The binder covers a largely nonpolar surface of strands and proline-rich loops on a phage-related protein from Campylobacter, with a few polar and charged side chains around it. It is a 64-residue minibinder that meets this surface with its second and third helices and the loop between them.

Target sequence: MNTYPSYPPIVVGSSRTLRNPTHRSSSDGGYTITRKKWTKPKSSYSLNYPALNAEQFKILRDFFVENQGQAFKFRYPLEDETKICVFSMDDLKADDNMQNHCAVKVEIVEI

Starting binder: SYHYLYPMTKKELVEILIELAEKFENKDFRRLVLESADYFKDDKEALIAIYIAFKEEYDELQNQ

Here is the predicted structure of the unmutated complex.
Amino acid sequence: MNTYPSYPPIVVGSSRTLRNPTHRSSSDGGYTITRKKWTKPKSSYSLNYPALNAEQFKILRDFFVENQGQAFKFRYPLEDETKICVFSMDDLKADDNMQNHCAVKVEIVEI
Amino acid sequence: SYHYLYPMTKKELVEILIELAEKFENKDFRRLVLESADYFKDDKEALIAIYIAFKEEYDELQNQ
């Protein structure tokens, strides 16, 4: 299992979302509230990279290609816990609105 | 409104990032700002973009 790159570092404009784990269950003859396998909410992360050069973008691109559809380790810089995540986006976009730099957003979710 | 950043030197941009980092109450957020300033210290365009992103986050936190 690979680890999400620590470099380049993310910048603010990054966010995290807690997903509600609560579900109404359906069962034979009645409703039972079924908890997810975990007792705590799962996280989603939106990671902001406002100005990467080509070499830095290549780090993200190579990781995305290698690990799309696979689990990887990730630690959000404002959190202590390392989590098991997957990419939640189908495409990696580089916004070339700046000379020799691109802006990138990465979306990942805890599994 | 960020036009004042563009004549600044890389050294000056790193200095204002350090000043901005100290305004954040969360120690992990301060560490993130300082690590970003150090990582991008030789890249003026990146420093400007990073400062804008961190400054906007700080201002949003003050309005909550």

Every structure and every effect on binding described here comes from computation, not experiment. Each candidate is made from the best design so far, called the parent, and compared with it. Edits always refer to binder positions.

The first candidate, D28K/E45I, is computed to bind the target much more tightly. On helix 2, D28 places a negative charge near the target's D80; lysine forms a salt bridge there and still rests against target L78. On helix 3, isoleucine keeps the glutamate's contact with target H101 and adds M98. Relief of repulsion and extra nonpolar contact may both help, though their shares cannot be separated. Both edits are carried forward.

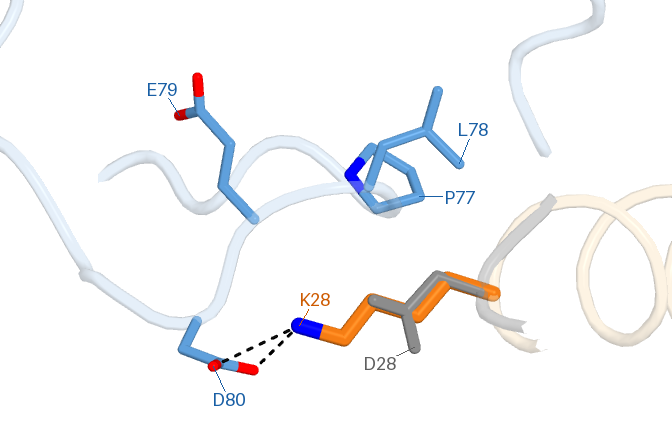
D28K beside target L78 and D80, with the old side chain in gray, the new one in orange and target residues in blue. Each close-up shows one of several predicted models, with close polar atoms joined by dashes; the description keeps to bonds found in a majority of the models.

The F40W/I45L variant is predicted to bind far less strongly. F40, on helix 2, lies against target P9 and L52. Tryptophan trades L52 for P8 and a hydrogen bond to Q56, while leucine at 45 loses target M98. The binder also shifts position, suggesting that one or both new shapes fit poorly.

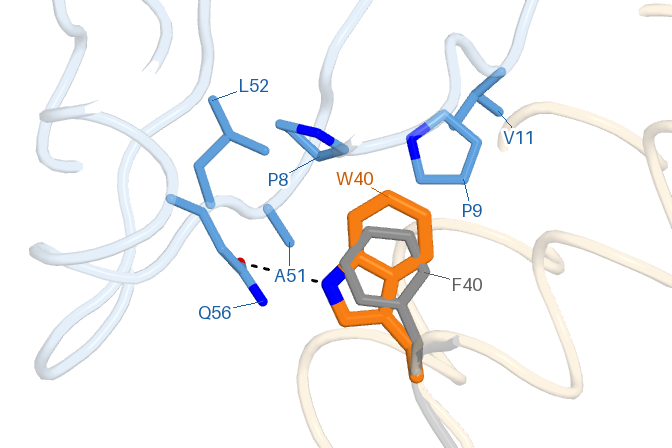
F40W with target P8, P9, L52 and Q56.

If L32V/Y39A is made, binding is expected to be much poorer. Both edits shorten helix 2 side chains. L32 rests on target P77, which valine only grazes. Y39 spreads across target Y7, P8, P9 and Q56, whereas alanine reaches only P9. Lost packing at either site could account for the decline.

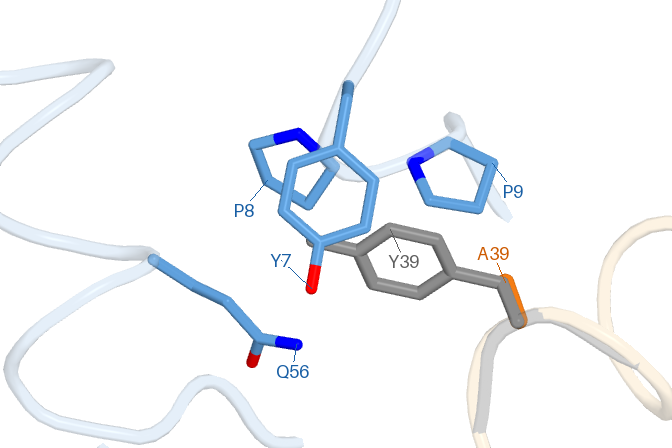
Y39A with target Y7, P8, P9 and Q56.

For F29Y/A46T, the prediction is that binding deteriorates sharply. In the parent, F29 on helix 2 touches target L78, and A46 on helix 3 just brushes target A51 and H101. The candidate cannot be placed reliably on the target, so its contacts are unknown. Each edit adds bulk and a hydroxyl, which may be hard to accommodate.

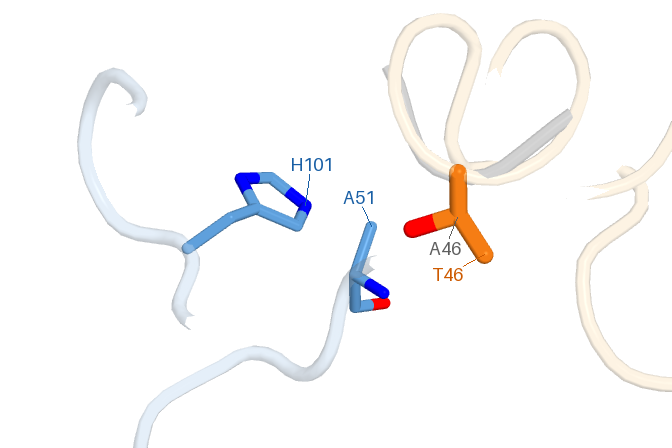
A46T overlaid on the parent's pose, near target A51 and H101.

Introduced into the parent, D43T is predicted to loosen binding greatly. D43, in the connecting loop, lies against target H101 and hydrogen-bonds to it. With threonine, no trustworthy model of the complex emerges. A side chain that branches next to the backbone may miss the histidine or alter the loop's shape.

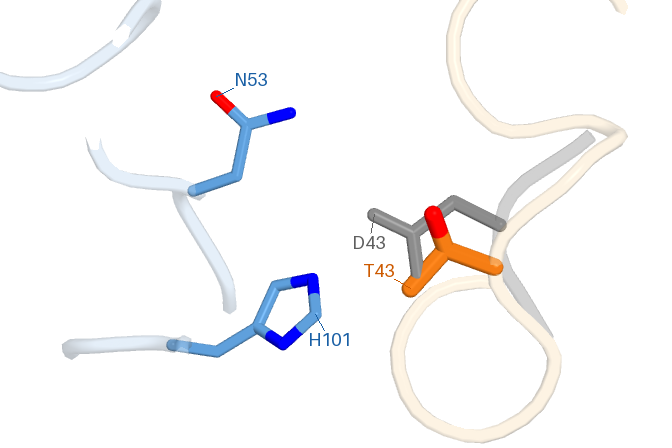
D43T near target N53 and H101.

Y39R/I50H gives much weaker computed binding. Arginine replaces the ring covering target P8 and P9, and histidine puts a polar group where I50, on helix 3, meets target V11. Either could spoil a nonpolar contact, but the bound arrangement is too uncertain to tell.

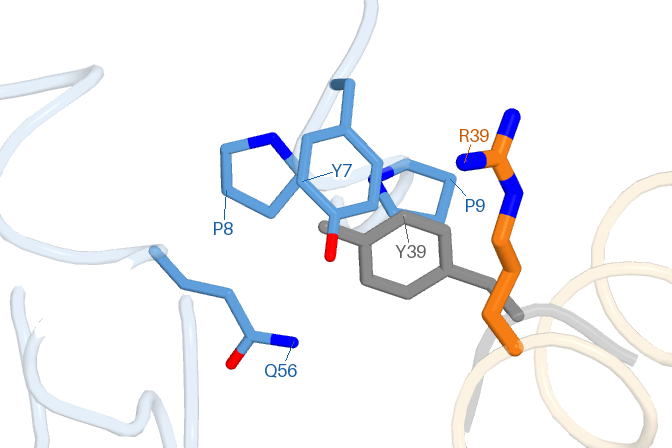
Y39R with target Y7, P8, P9 and Q56.

The K28A/F29L variant is expected to bind about as strongly as the parent, which is retained. Both positions still touch target L78. The salt bridge to target D80 disappears, while binder A53 gains contact with target V11. Either the bridge matters little once the aspartate is gone, or the other changes offset its loss.

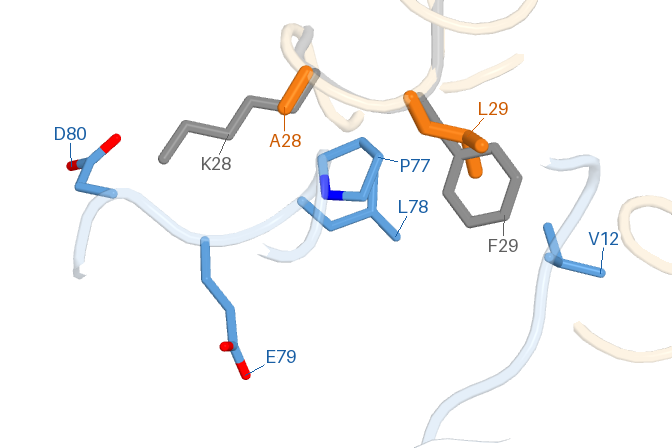
K28A/F29L with target V12, L78 and D80.

With F40I/F54Y, binding is expected to be far poorer. The parent's F40 sits on target P9 and L52, and its F54, on helix 3, covers target V11 and V12. One edit removes a ring and the other adds a hydroxyl. Without a dependable structure for this candidate, contacts cannot show which is responsible.

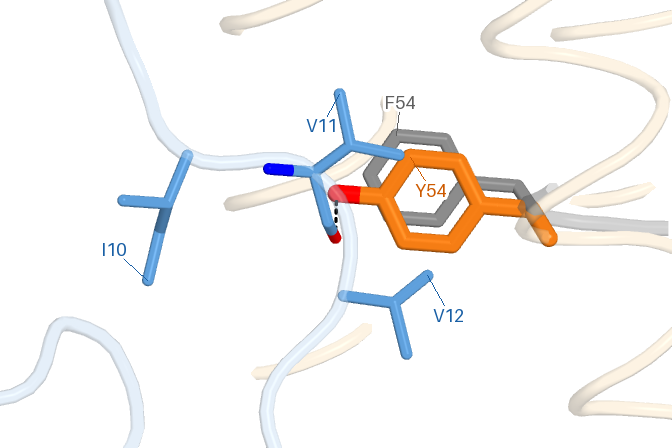
F54Y beside target I10, V11 and V12.

The modelled result for F29I is that binding improves. Isoleucine lies against target L78 just as phenylalanine does, and binder A53 comes into contact with target V11. The smaller, branched side chain may let the helices settle more favorably. However, the same A53 contact appears with K28A/F29L without a net gain, so the contacts do not fully explain the result. F29I is carried forward.

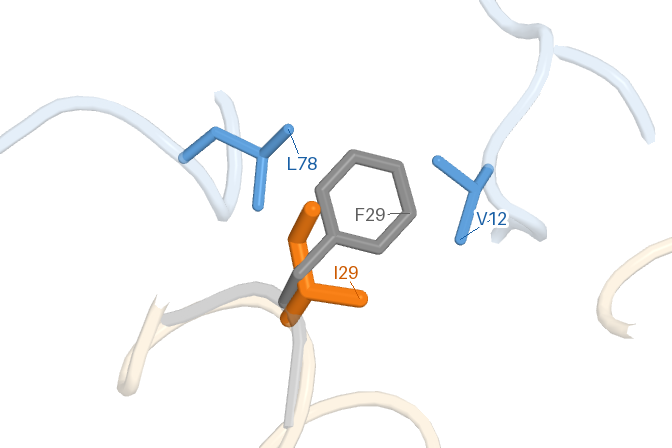
F29I with target V12 and L78.

Built into this new parent, K28R leaves predicted binding essentially unchanged. Arginine reproduces both the lysine's contact with target L78 and its salt bridge to D80. The two long, positive side chains appear interchangeable here, and lysine stays.

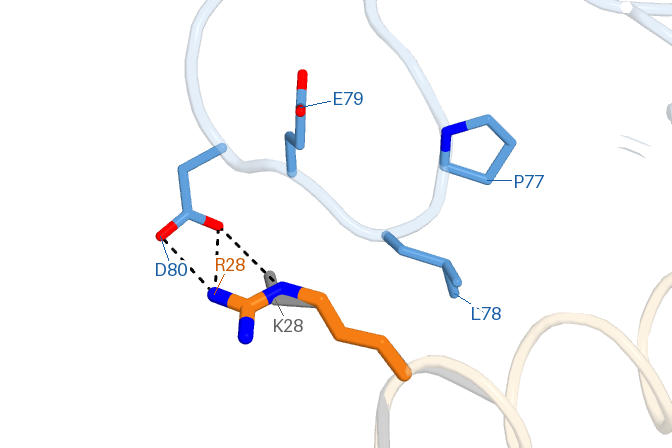
K28R beside target P77, L78, E79 and D80.

Computed binding is tighter for I50Y/E57Q. Where isoleucine meets only target V11, tyrosine also reaches target P50 and hydrogen-bonds to the backbone of P9. Farther along helix 3, glutamine only skims target V12, on which the glutamate rests. Binder S36 gains target P9, and binder F54 loses V12. The tyrosine's wider reach is a plausible source of the gain, although this pair does not isolate it. Both edits pass into the parent.

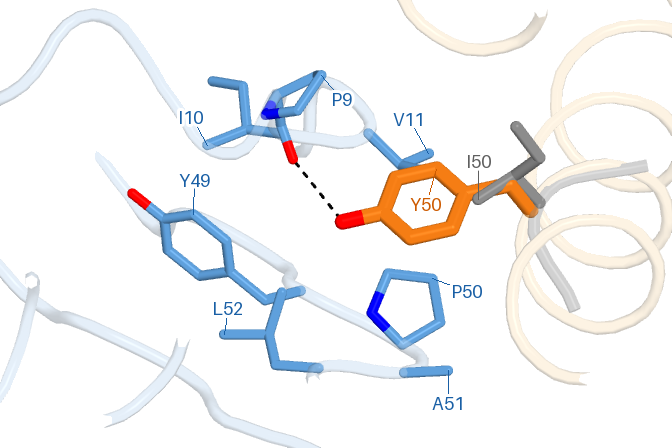
I50Y among target P9, V11 and P50.

The F54Y variant is predicted to bind about as well as the parent. Tyrosine keeps target V11, adds contact with V12 and hydrogen-bonds to the backbone of I10 and V12, while binder S36 loses target P9. The new bonds may only repay the cost of taking a hydroxyl out of water. The edit is not kept. Its tolerance casts suspicion on F40I in the earlier pair, though the parent has since changed.

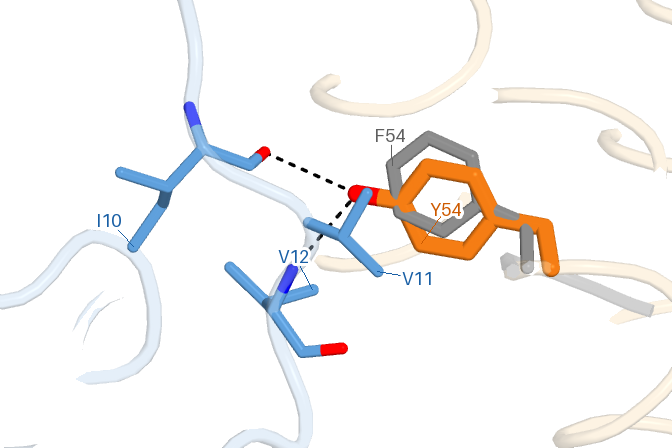
F54Y with target I10, V11 and V12.

If K28R/Y50I is made, binding is expected to be poorer. Arginine keeps the bridge to target D80 but approaches the like-charged R75. Isoleucine retains target V11 while giving up P50 and the backbone bond to P9, and binder S36 also parts from P9. Since K28R alone makes little difference in an earlier parent, losing the tyrosine is the likelier cause.

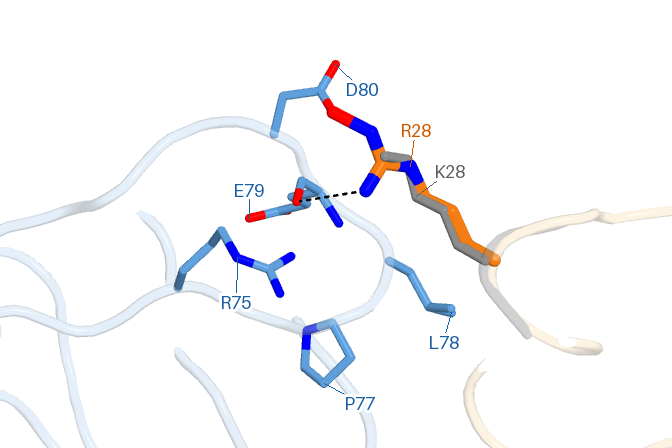
K28R with target R75, L78 and D80.

For K28R/Q57F, predicted binding holds steady. Phenylalanine lies on target V12 and G13, where glutamine makes little contact, and arginine again sits near both D80 and R75 of the target. The added packing may be worth little, or may be offset by charge repulsion. Neither edit is adopted.

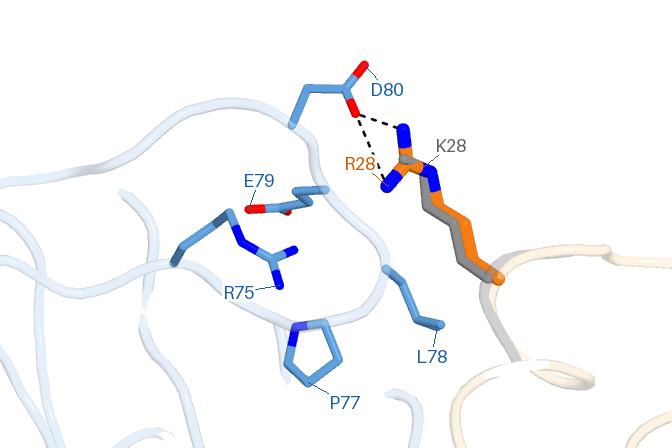
K28R near target R75 and P77 through D80.

Applied to the parent, A49G/Y50R is expected to loosen binding. Glycine removes the helix 3 methyl group that rests on target P50, and may make the helix less stable. Arginine keeps target V11 and P50 and hydrogen-bonds to the backbone of P9 and I10. Binder F40 gains target L52, while S36 loses target P9. The extra bonding apparently cannot make up for the missing methyl, a charge in nonpolar surroundings, or both.

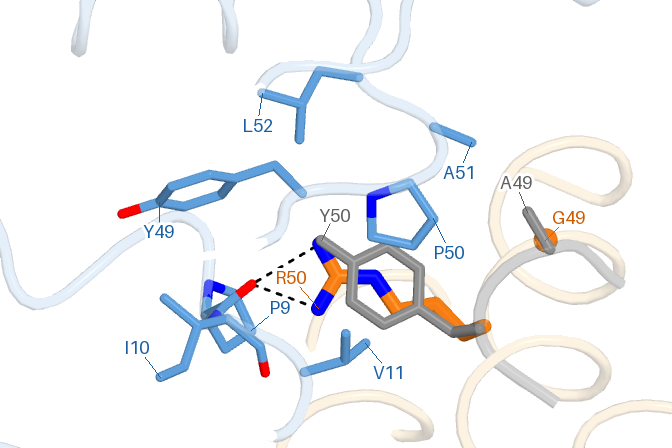
A49G/Y50R with target P9, I10, V11 and P50.

Computed binding is about the same with D43Q. Glutamine no longer packs against target H101 but preserves the hydrogen bond and adds another to Q56, while binder F40 picks up target L52. Set beside D43T, this suggests that the loop position depends more on shape and hydrogen-bonding reach than on charge. The parent keeps its aspartate.

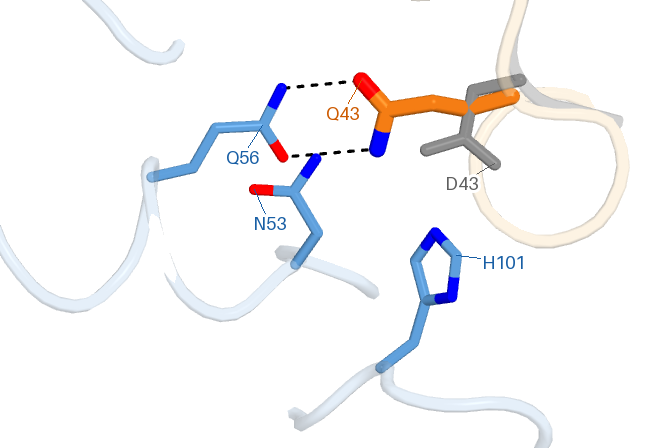
D43Q with target N53, Q56 and H101.

The Y50V variant is predicted to bind less strongly. Valine still touches target V11 but loses P50 and cannot hydrogen-bond to the P9 backbone, and binder S36 loses its contact with P9. As a lone edit, it supports the inference that tyrosine supplies something here that a short aliphatic side chain cannot.

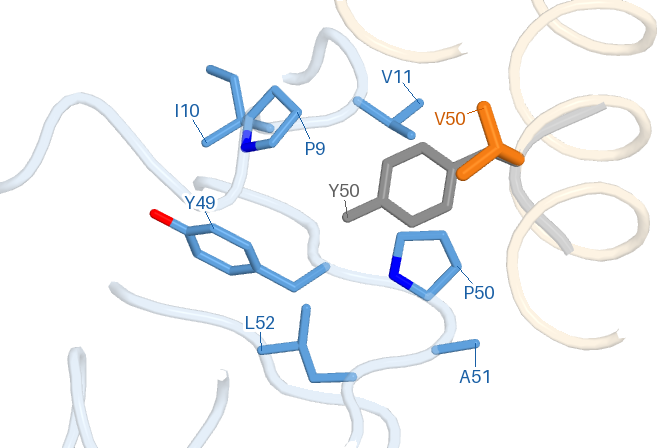
Y50V among target P9, V11 and P50.

The best design of the series carries D28K/F29I/E45I/I50Y/E57Q. Its interface is modelled with confidence, and it is predicted to bind far better than the starting binder.

Final binder: SYHYLYPMTKKELVEILIELAEKFENKKIRRLVLESADYFKDDKIALIAYYIAFKEQYDELQNQ

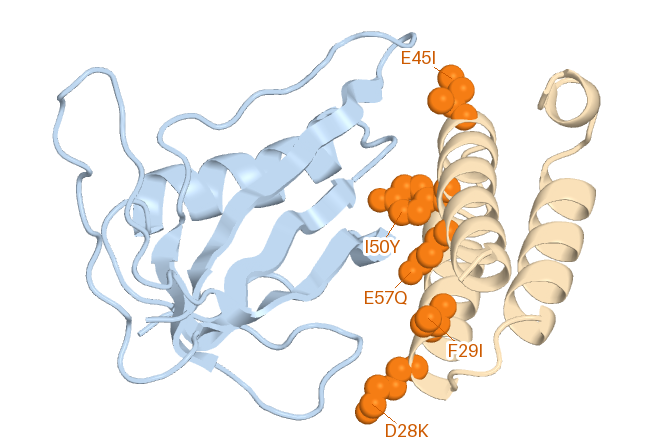
The whole final complex, with the target in pale blue, the binder in pale orange and side chains that differ from the start as orange spheres.

The predictions favor a binder that covers the target's stretch from Y7 to V12 with aromatic side chains at positions 39, 40, 50 and 54. Tyrosine is preferred at 50, where it combines packing with a backbone hydrogen bond, while 54 accepts phenylalanine or tyrosine. Around these rings, the favored contacts are aliphatic: binder I29 and L32 against target L78 and P77, binder I45 against target M98 and H101, and binder A49 against target P50. Position 43 suits aspartate or glutamine hydrogen-bonded to target H101. Position 28, near target D80, takes lysine or arginine, although avoiding a negative charge may matter more than forming a salt bridge.

The predictions disfavor threonine at 43 and short aliphatic residues at 50. On the less direct evidence of paired edits, they also caution against replacing Y39 or F40, trimming L32 or A49, and adding polar bulk at 29 or 46. Additional hydrogen bonds or contacts do not by themselves bring better predicted binding on this surface.